# Refining a nanobody against a DUF2007 protein

A histidine on one helix of the target, a DUF2007 domain-containing protein from Cyanobacteriota, meets all three binding loops (CDRs) of the starting nanobody. Around it, two helices and a loop offer a mix of nonpolar and polar surface. Every structure and binding effect described here comes from computation rather than measurement.

Target sequence: MKYFVCNDQLPLAVYREVAAHLSQIDGVATDVLPQTSNTFAYTQSQVGGLEIEIADPASEASTQVEKILAYYSDRFGPWERQST

Starting nanobody: QVKLEESGGGLVQAGGSLRLSCAASERDSGFIYMAWFRQAPGAEREFVAVINLIIDTTYYADSVKGRFTISRDNAKVTVYLQMNNLKREDTAVYFCAVVRDFISNFDEERFAYWGQGTQVTVSS

In silico complex, binder last:
């Protein structure tokens, strides 16, 4: 299972921390996606978002990912989500 | 302010067991890690064990692997250290510590709040 989350209140350093925190979970891979399009060259976030891949969505990994995402949303506001 | 209260220390014979507890004063404080450290007389304080309170992963110092188990109460911010097969070298003051930030190593300077310590004495 692969999906994308973003939060325009998060600086790159926090995105990198979230990715490192999620990497402590077996079967979870992440990618911090930069904001790279010229059509998005307005005052948008420096980071486009965080891509999350869970090898087995029925495992404990899905619950652990949601717990980590909740920890950061409590501090920085809600995640916007998009399935792929 | 965060207050940590350790308990369960005492005198025990070598080969015996003790269970330490650490309770935090604030239930929804956002701690990511709770850890145990120890300090033997005349020594520097050293890492023993840590639990990630969000996902329950655990890490141990090599000197205690297989003998000590860190765990927590799901309903409270209380962390336990089950110490089995105790040795004289385990004699120390045991401290609990917590931090709200993600950390990539468990050096003592990473931890923000500390308990007062509880004495563990292992006699032969």
């Amino acid at each position: 299972m692969k999906y994308f989350v973003c939060n325009d209140q998060l600086p790159l350093a926090v995105y990198r921390e979230v990715a490192a925190h999620l990497s402590q979970i077996d079967g979870v891979a992440t990618d911090v996606l930069p904001q790279t399009s010229n059509t998005f060259a307005y005052t948008q976030s420096q980071v486009g978002g965080l891509e999350i891949e869970i090898a087995d969505p029925a495992s404990e990994a899905s619950t652990q990912v949601e717990k980590i995402l909740a920890y950061y949303s409590d501090r920085f506001g809600p995640w916007e989500r998009q399935s792929t | 302010q965060v207050k940590l209260e350790e308990s369960g220390g005492g005198l025990v014979q070598a080969g015996g067991s003790l269970r330490l507890s650490c309770a935090a004063s604030e239930r929804d404080s956002g701690f990511i890690y709770m850890a145990w450290f120890r300090q033997a007389p005349g020594a520097e304080r050293e890492f023993v064990a840590v639990i990630n309170l969000i996902i329950d992963t655990t890490y141990y110092a090599d000197s205690v692997k297989g003998r000590f188990t860190i765990s927590r109460d799901n309903a409270k911010v209380t962390v336990y250290l089950q110490m089995n097969n105790l040795k004289r070298e385990d004699t120390a003051v045991y401290f609990c510590a917590v931090v709200r930030d993600f950390i990539s190593n468990f050096d003592e300077e990473r931890f923000a709040y500390w308990g007062q310590g509880t004495q563990v004495t292992v006699s032969s």

Numbering runs sequentially along each chain, without an antibody scheme. Each round mutates the working design, the best nanobody so far.

## Round 1: F102K

The nanobody's Phe102, in CDR3, rests against target Glu17, Ala20, His21 and Gln24. Lysine here is predicted to be very harmful. No reliable binding arrangement emerges, suggesting that a possible charge pair with Glu17 cannot replace the ring's packing.

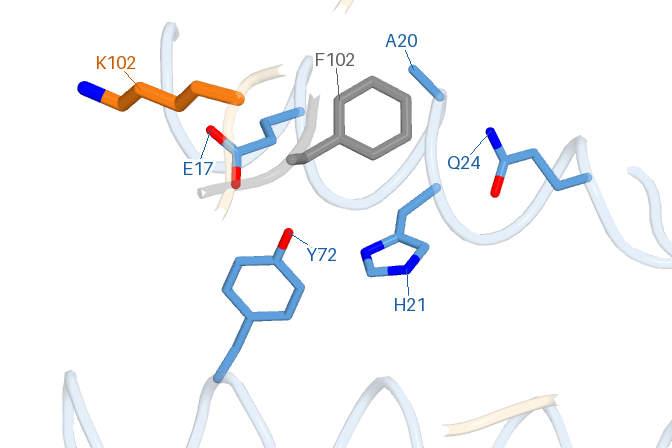
F102K beside target Glu17, Ala20, His21 and Gln24, with the old side chain gray, the new one orange and target residues blue. Dashes in these pictures mark polar contacts in a single prediction; the text counts only contacts that most of the models share.

## Round 2: G30F, Y33G, I54V, R100Q

In CDR1, Gly30 grazes target Tyr71 and Arg75, and Tyr33 hydrogen-bonds to target Gln24. CDR2's Ile54 lies against target Lys67, Ile68 and Tyr71, while CDR3's Arg100 has a backbone hydrogen bond with that tyrosine. The modelled interaction gets much weaker, leaving no dependable complex. Losing Tyr33's side chain may contribute, but the mutations are not separated.

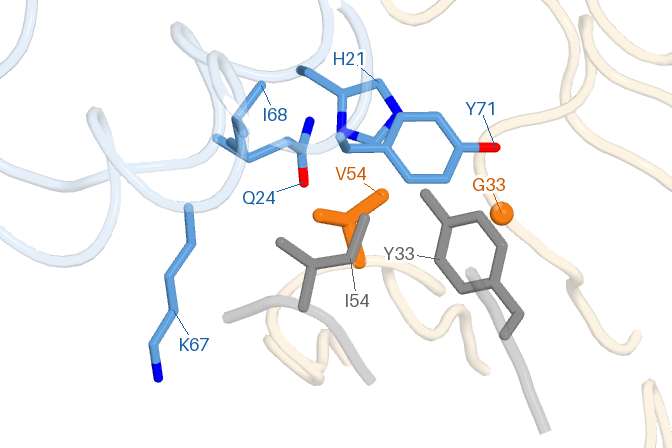
I54V and Y33G near target His21, Gln24, Lys67, Ile68 and Tyr71.

## Round 3: T57I

Thr57, in CDR2, only brushes target Gln24. With isoleucine, predicted affinity rises. The new side chain settles against target Ile25, probably adding hydrophobic contact that the smaller, polar threonine lacks. T57I joins the working design.

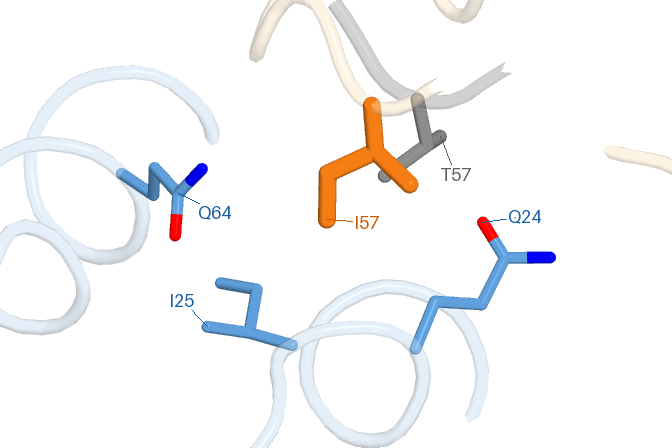
T57I beside target Gln24, Ile25 and Gln64.

## Round 4: F102A

This mutation removes the ring covering target Glu17, Ala20, His21 and Gln24. It is computed to be strongly unfavorable. The nanobody cannot be placed reliably, presumably because a methyl group is too small to cover that helix face.

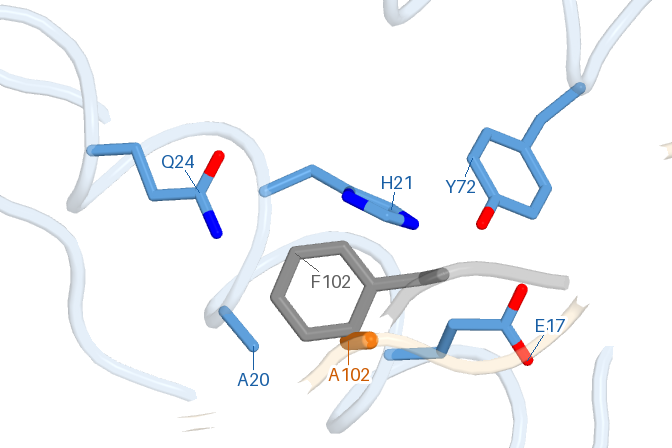
F102A with target Glu17, Ala20, His21 and Gln24.

## Round 5: Y33P, I55L, V99T, R100E

Tyr33 bonds to target Gln24. CDR2's Ile55 nestles among target Ile25, Gln64 and Ile68, with a backbone hydrogen bond to Gln64. In CDR3, Val99 has no lasting contact, and Arg100 now just skims target Tyr71. Predicted affinity falls sharply, and no convincing complex forms. Proline cannot supply Tyr33's bond and may distort the loop, though any of the four could be responsible.

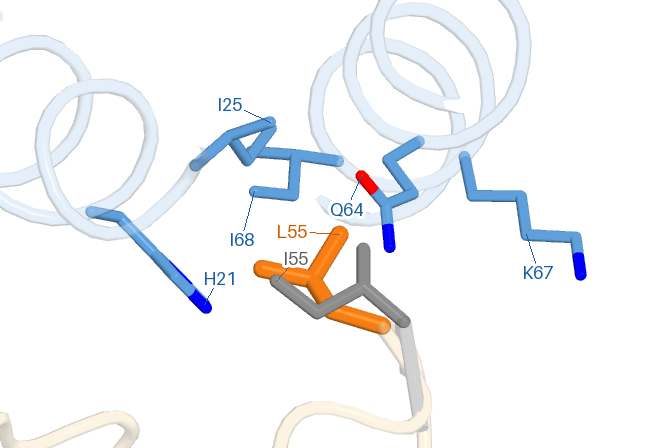
I55L overlaid on the earlier complex, near target Ile25, Gln64 and Ile68.

## Round 6: I54W

Ile54 sits against target Lys67, Ile68 and Tyr71. Tryptophan is predicted to be highly damaging. The nanobody docks differently, with Trp54 on target Tyr3, Val5 and Arg81, so the double ring is probably too bulky for the original site.

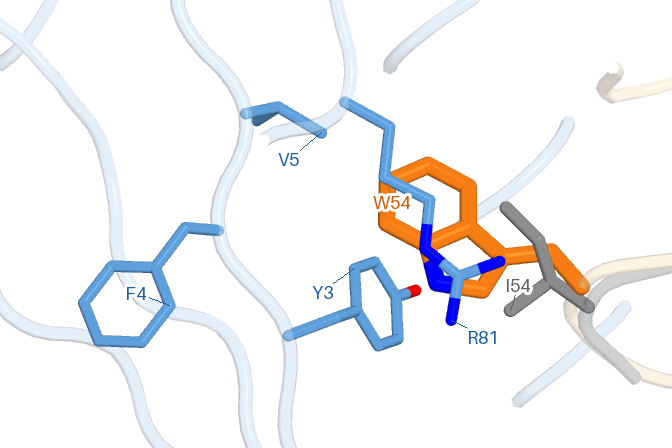
I54W with target Tyr3, Phe4, Val5 and Arg81.

## Round 7: D56N

Asp56, in CDR2, makes no persistent contact with the target. Replacing it with neutral asparagine is computed to be very unfavorable. The binding arrangement changes, yet Asn56 has no steady partner either. The contacts do not explain this result.

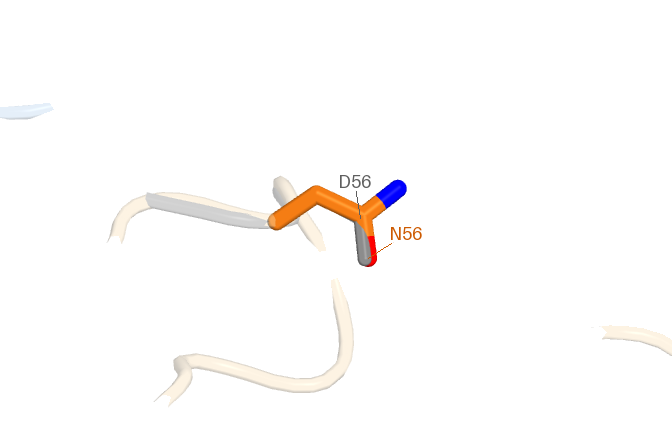
D56N, with no target residue near enough to draw.

## Round 8: I54L, I57K, Y59N, R100Y

Ile54 contacts target Lys67, Ile68 and Tyr71, and Ile57 contacts target Ile25. CDR2's Tyr59 and CDR3's Arg100 lightly touch target Gln24 and Tyr71, respectively. The modelled interaction gets stronger, and all four mutations enter the working design.

Lys57 forms a salt bridge with target Asp26. Leu54 leans on target Tyr71, Tyr100 has a backbone hydrogen bond with the same residue, and Asn59 has no stable contact. CDR3's Ile103 also gains a backbone hydrogen bond to target Gln24. The charge pairing is a plausible contributor, but no mutation can be credited alone.

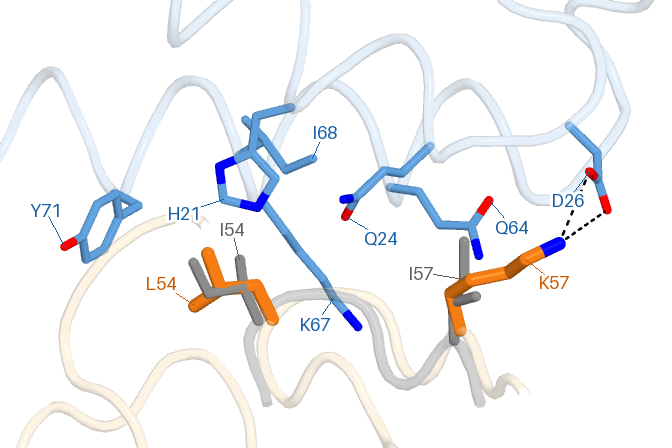
I54L and I57K near target Asp26, Lys67, Ile68 and Tyr71.

## Round 9: I32E

CDR1's Ile32 packs against target His21 and Tyr71. With glutamate, predicted affinity falls steeply and no trustworthy arrangement remains. Burying a carboxylate against these rings likely costs too much of its contact with water.

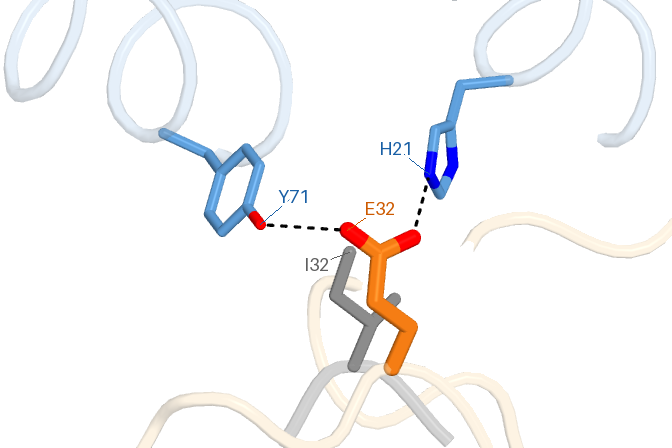
I32E beside target His21 and Tyr71.

## Round 10: Y33G, L54I, I55L, F102W

Tyr33 bonds to target Gln24, Leu54 touches target Tyr71, Ile55 holds target Gln64 and Ile68, and Phe102 covers target Glu17, Ala20 and His21. The combination is predicted to be severely harmful, yielding no credible complex. With contacts altered in all three loops, the cause cannot be singled out.

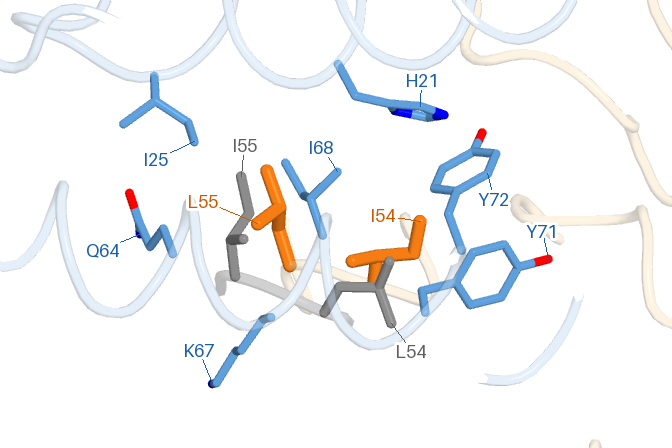
I55L and L54I near target Gln64, Lys67, Ile68 and Tyr71.

## Round 11: I32V, Y33N, N52Q, L54W

Ile32 and Leu54 both meet target Tyr71, with Ile32 also on target His21. Tyr33 hydrogen-bonds to target Gln24, and CDR2's Asn52 to both His21 and Gln24. Here the modelled interaction gets far weaker, and the placement becomes uncertain. Altered side-chain lengths may misalign the hydrogen bonds, and tryptophan at 54 already fared poorly alone.

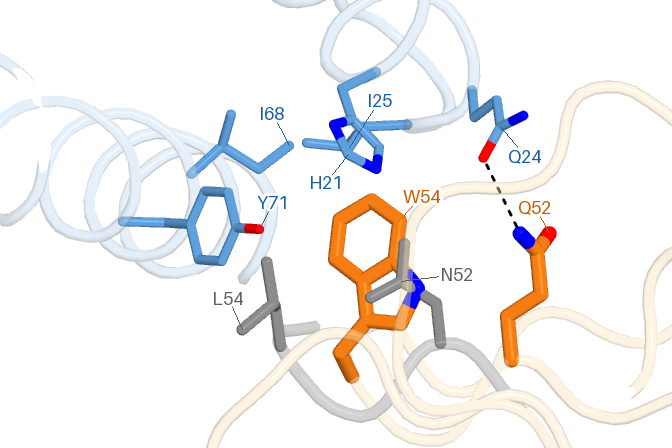
L54W and N52Q near target His21, Gln24, Ile68 and Tyr71.

## Round 12: N52K, I55L, K57F, I103Q

Asn52 bonds to target His21 and Gln24, and Lys57 pairs with target Asp26. Ile55 and Ile103 have backbone hydrogen bonds to target Gln64 and Gln24, respectively. The set is computed to be strongly unfavorable, with no reliable docking. Giving up the salt bridge and Asn52's compact amide may both matter.

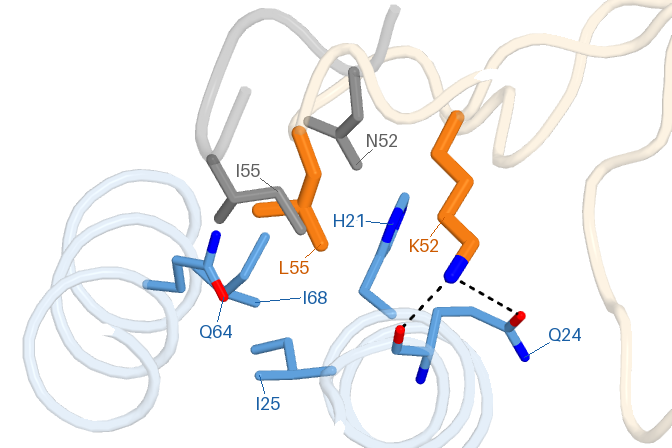
I55L and N52K near target His21, Gln24, Gln64 and Ile68.

## Round 13: I32L

Ile32, against target His21 and Tyr71, becomes its isomer leucine. This is predicted to be advantageous, and the working design takes it. Leu32 keeps both contacts, while Leu54 now also reaches target Lys67 and Ile68. Moving the side-chain branch may let the neighboring loops seat more closely.

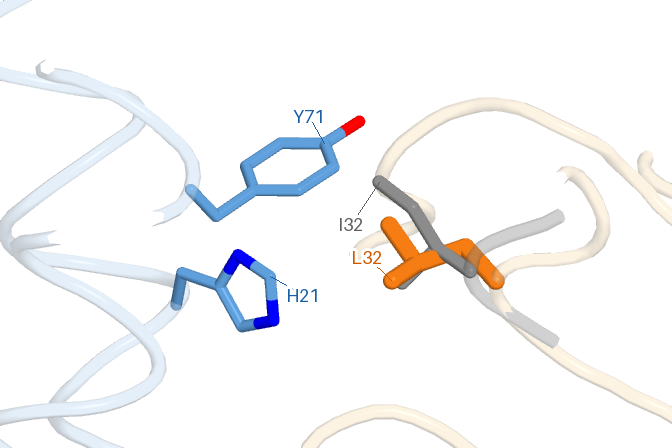
I32L beside target His21 and Tyr71.

## Round 14: Y33H

Tyr33 now both hydrogen-bonds to target Gln24 and lies against it. With histidine, predicted affinity falls. His33 scarcely reaches Gln24, and the nanobody's Ile103 loses its bond to that residue, although Phe102 gains contact there. Histidine is probably too short to stand in for tyrosine.

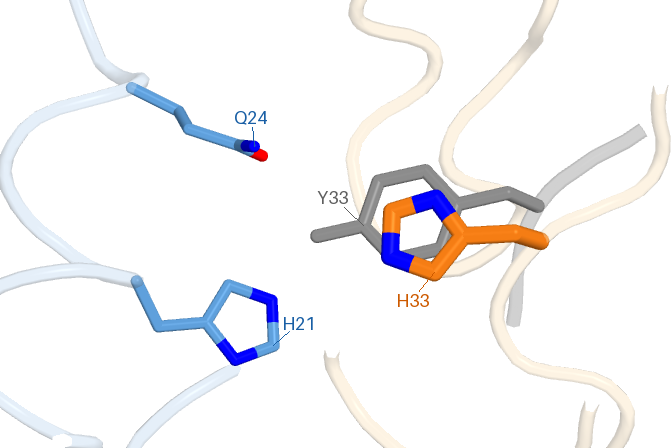
Y33H beside target His21 and Gln24.

## Round 15: F102M

Phe102 covers target Glu17, Ala20 and His21. Methionine is predicted to be very damaging. It retains Glu17 and His21 but misses Ala20, and the nanobody's Tyr33 stops packing against target Gln24. A flexible hydrophobic chain seems a poor substitute for a flat ring.

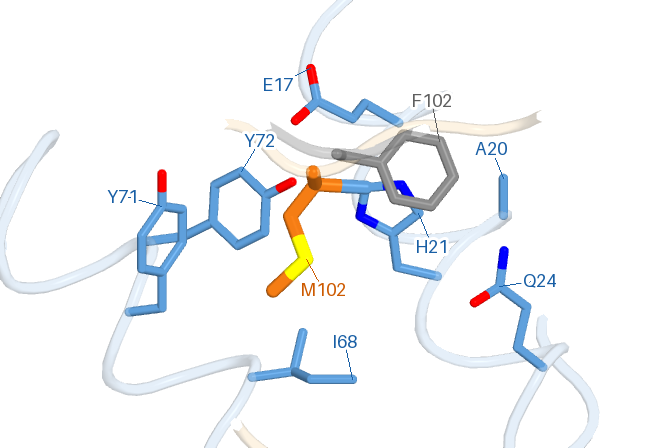
F102M with target Glu17, Ala20, His21 and Gln24.

## Round 16: F102Q

Glutamine replaces the same ring over target Glu17, Ala20 and His21. The modelled interaction gets much weaker, with no well-defined complex. A polar amide likely offers too little nonpolar surface for this patch.

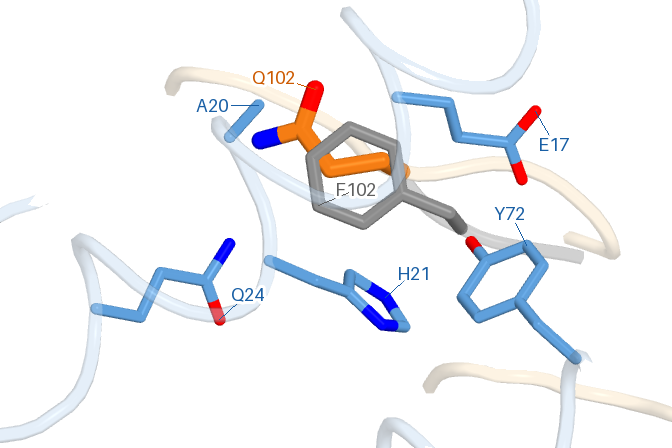
F102Q with target Glu17, Ala20, His21 and Gln24.

## Round 17: L32W, Y33L, I55M, D101T

Leu32 contacts target His21 and Tyr71, Tyr33 engages target Gln24, and Ile55 holds target Gln64 and Ile68. CDR3's Asp101 merely grazes Tyr71. Together the mutations are predicted to be highly harmful, and no dependable placement results. Crowding at 32 and the missing hydroxyl at 33 are possible causes.

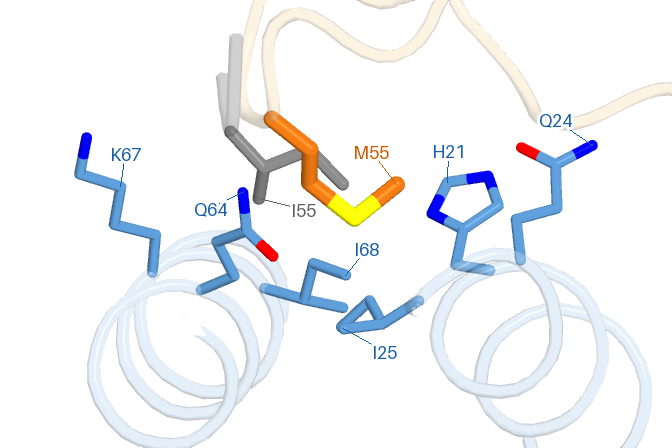
I55M near target Ile25, Gln64, Lys67 and Ile68.

## Round 18: F102Y

This mutation adds a hydroxyl to the ring lying on target Glu17, Ala20 and His21. It is computed to be unfavorable, though less so than the other replacements here. Tyr102 keeps those contacts, but Ile103 loses its backbone bond to target Gln24. Accommodating the hydroxyl may shift CDR3.

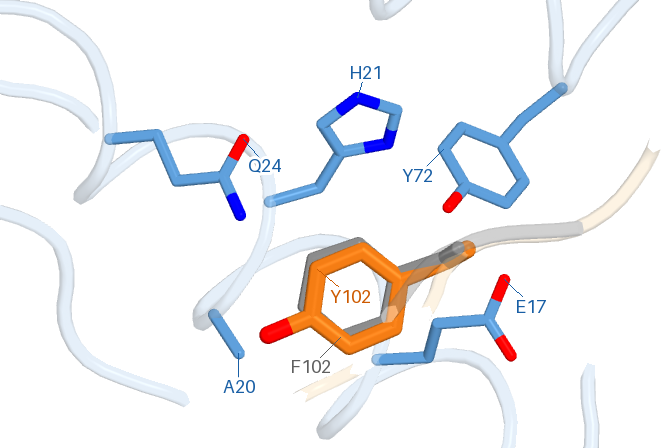
F102Y with target Glu17, Ala20, His21 and Gln24.

## Round 19: L32F, N52R, Y100F, I103F

Leu32 rests on target His21 and Tyr71, and Tyr100 now only brushes the latter. Asn52 bonds to target His21 and Gln24, and Ile103 has its backbone bond to Gln24. Predicted affinity falls greatly, leaving no reliable complex. Larger side chains at 32, 52 and 103 may overfill the interface.

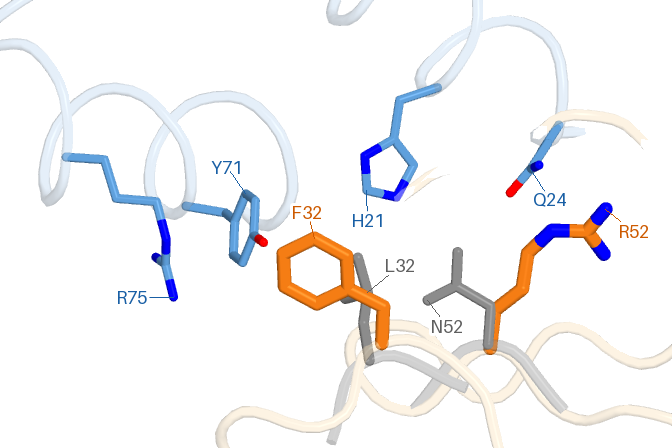
L32F and N52R overlaid on the earlier complex, near target His21, Gln24, Tyr71 and Arg75.

## What this target wants from a binder

The best design is the working design from round 13, carrying I32L, I54L, T57K, Y59N and R100Y relative to the start. Its interface is modelled with confidence, and its predicted binding is far better than the starting nanobody's.

Final sequence: QVKLEESGGGLVQAGGSLRLSCAASERDSGFLYMAWFRQAPGAEREFVAVINLLIDKTNYADSVKGRFTISRDNAKVTVYLQMNNLKREDTAVYFCAVVYDFISNFDEERFAYWGQGTQVTVSS

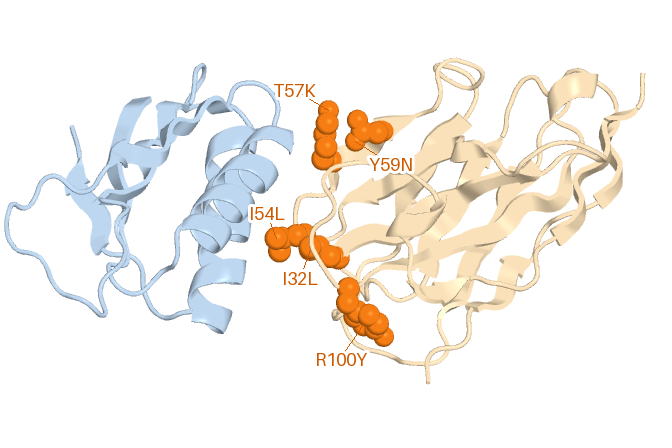
The final complex, with the target pale blue, the nanobody pale orange and side chains that differ from the start as orange spheres.

The predictions favor nonpolar side chains of particular shapes. Phenylalanine at 102 suits target Glu17, Ala20 and His21 better than any alternative tried. Leucine at 32 fits against target His21 and Tyr71, while Leu54 and Ile55 cover the target helix from Gln64 to Tyr71.

They also favor well-placed polar partners: Tyr33 for target Gln24, Asn52 for target His21 and Gln24, and Lys57 for target Asp26, supported by backbone hydrogen bonds at 55 and 103. The case for Asn52, Leu54, Ile55, Lys57 and Ile103 is less direct, resting on contacts and combined mutations.

The changes to avoid, by these predictions, are removing the ring at 102, a negative charge at 32, a shorter side chain at 33 and tryptophan at 54. Asp56 is also best kept, despite having no steady contact with the target.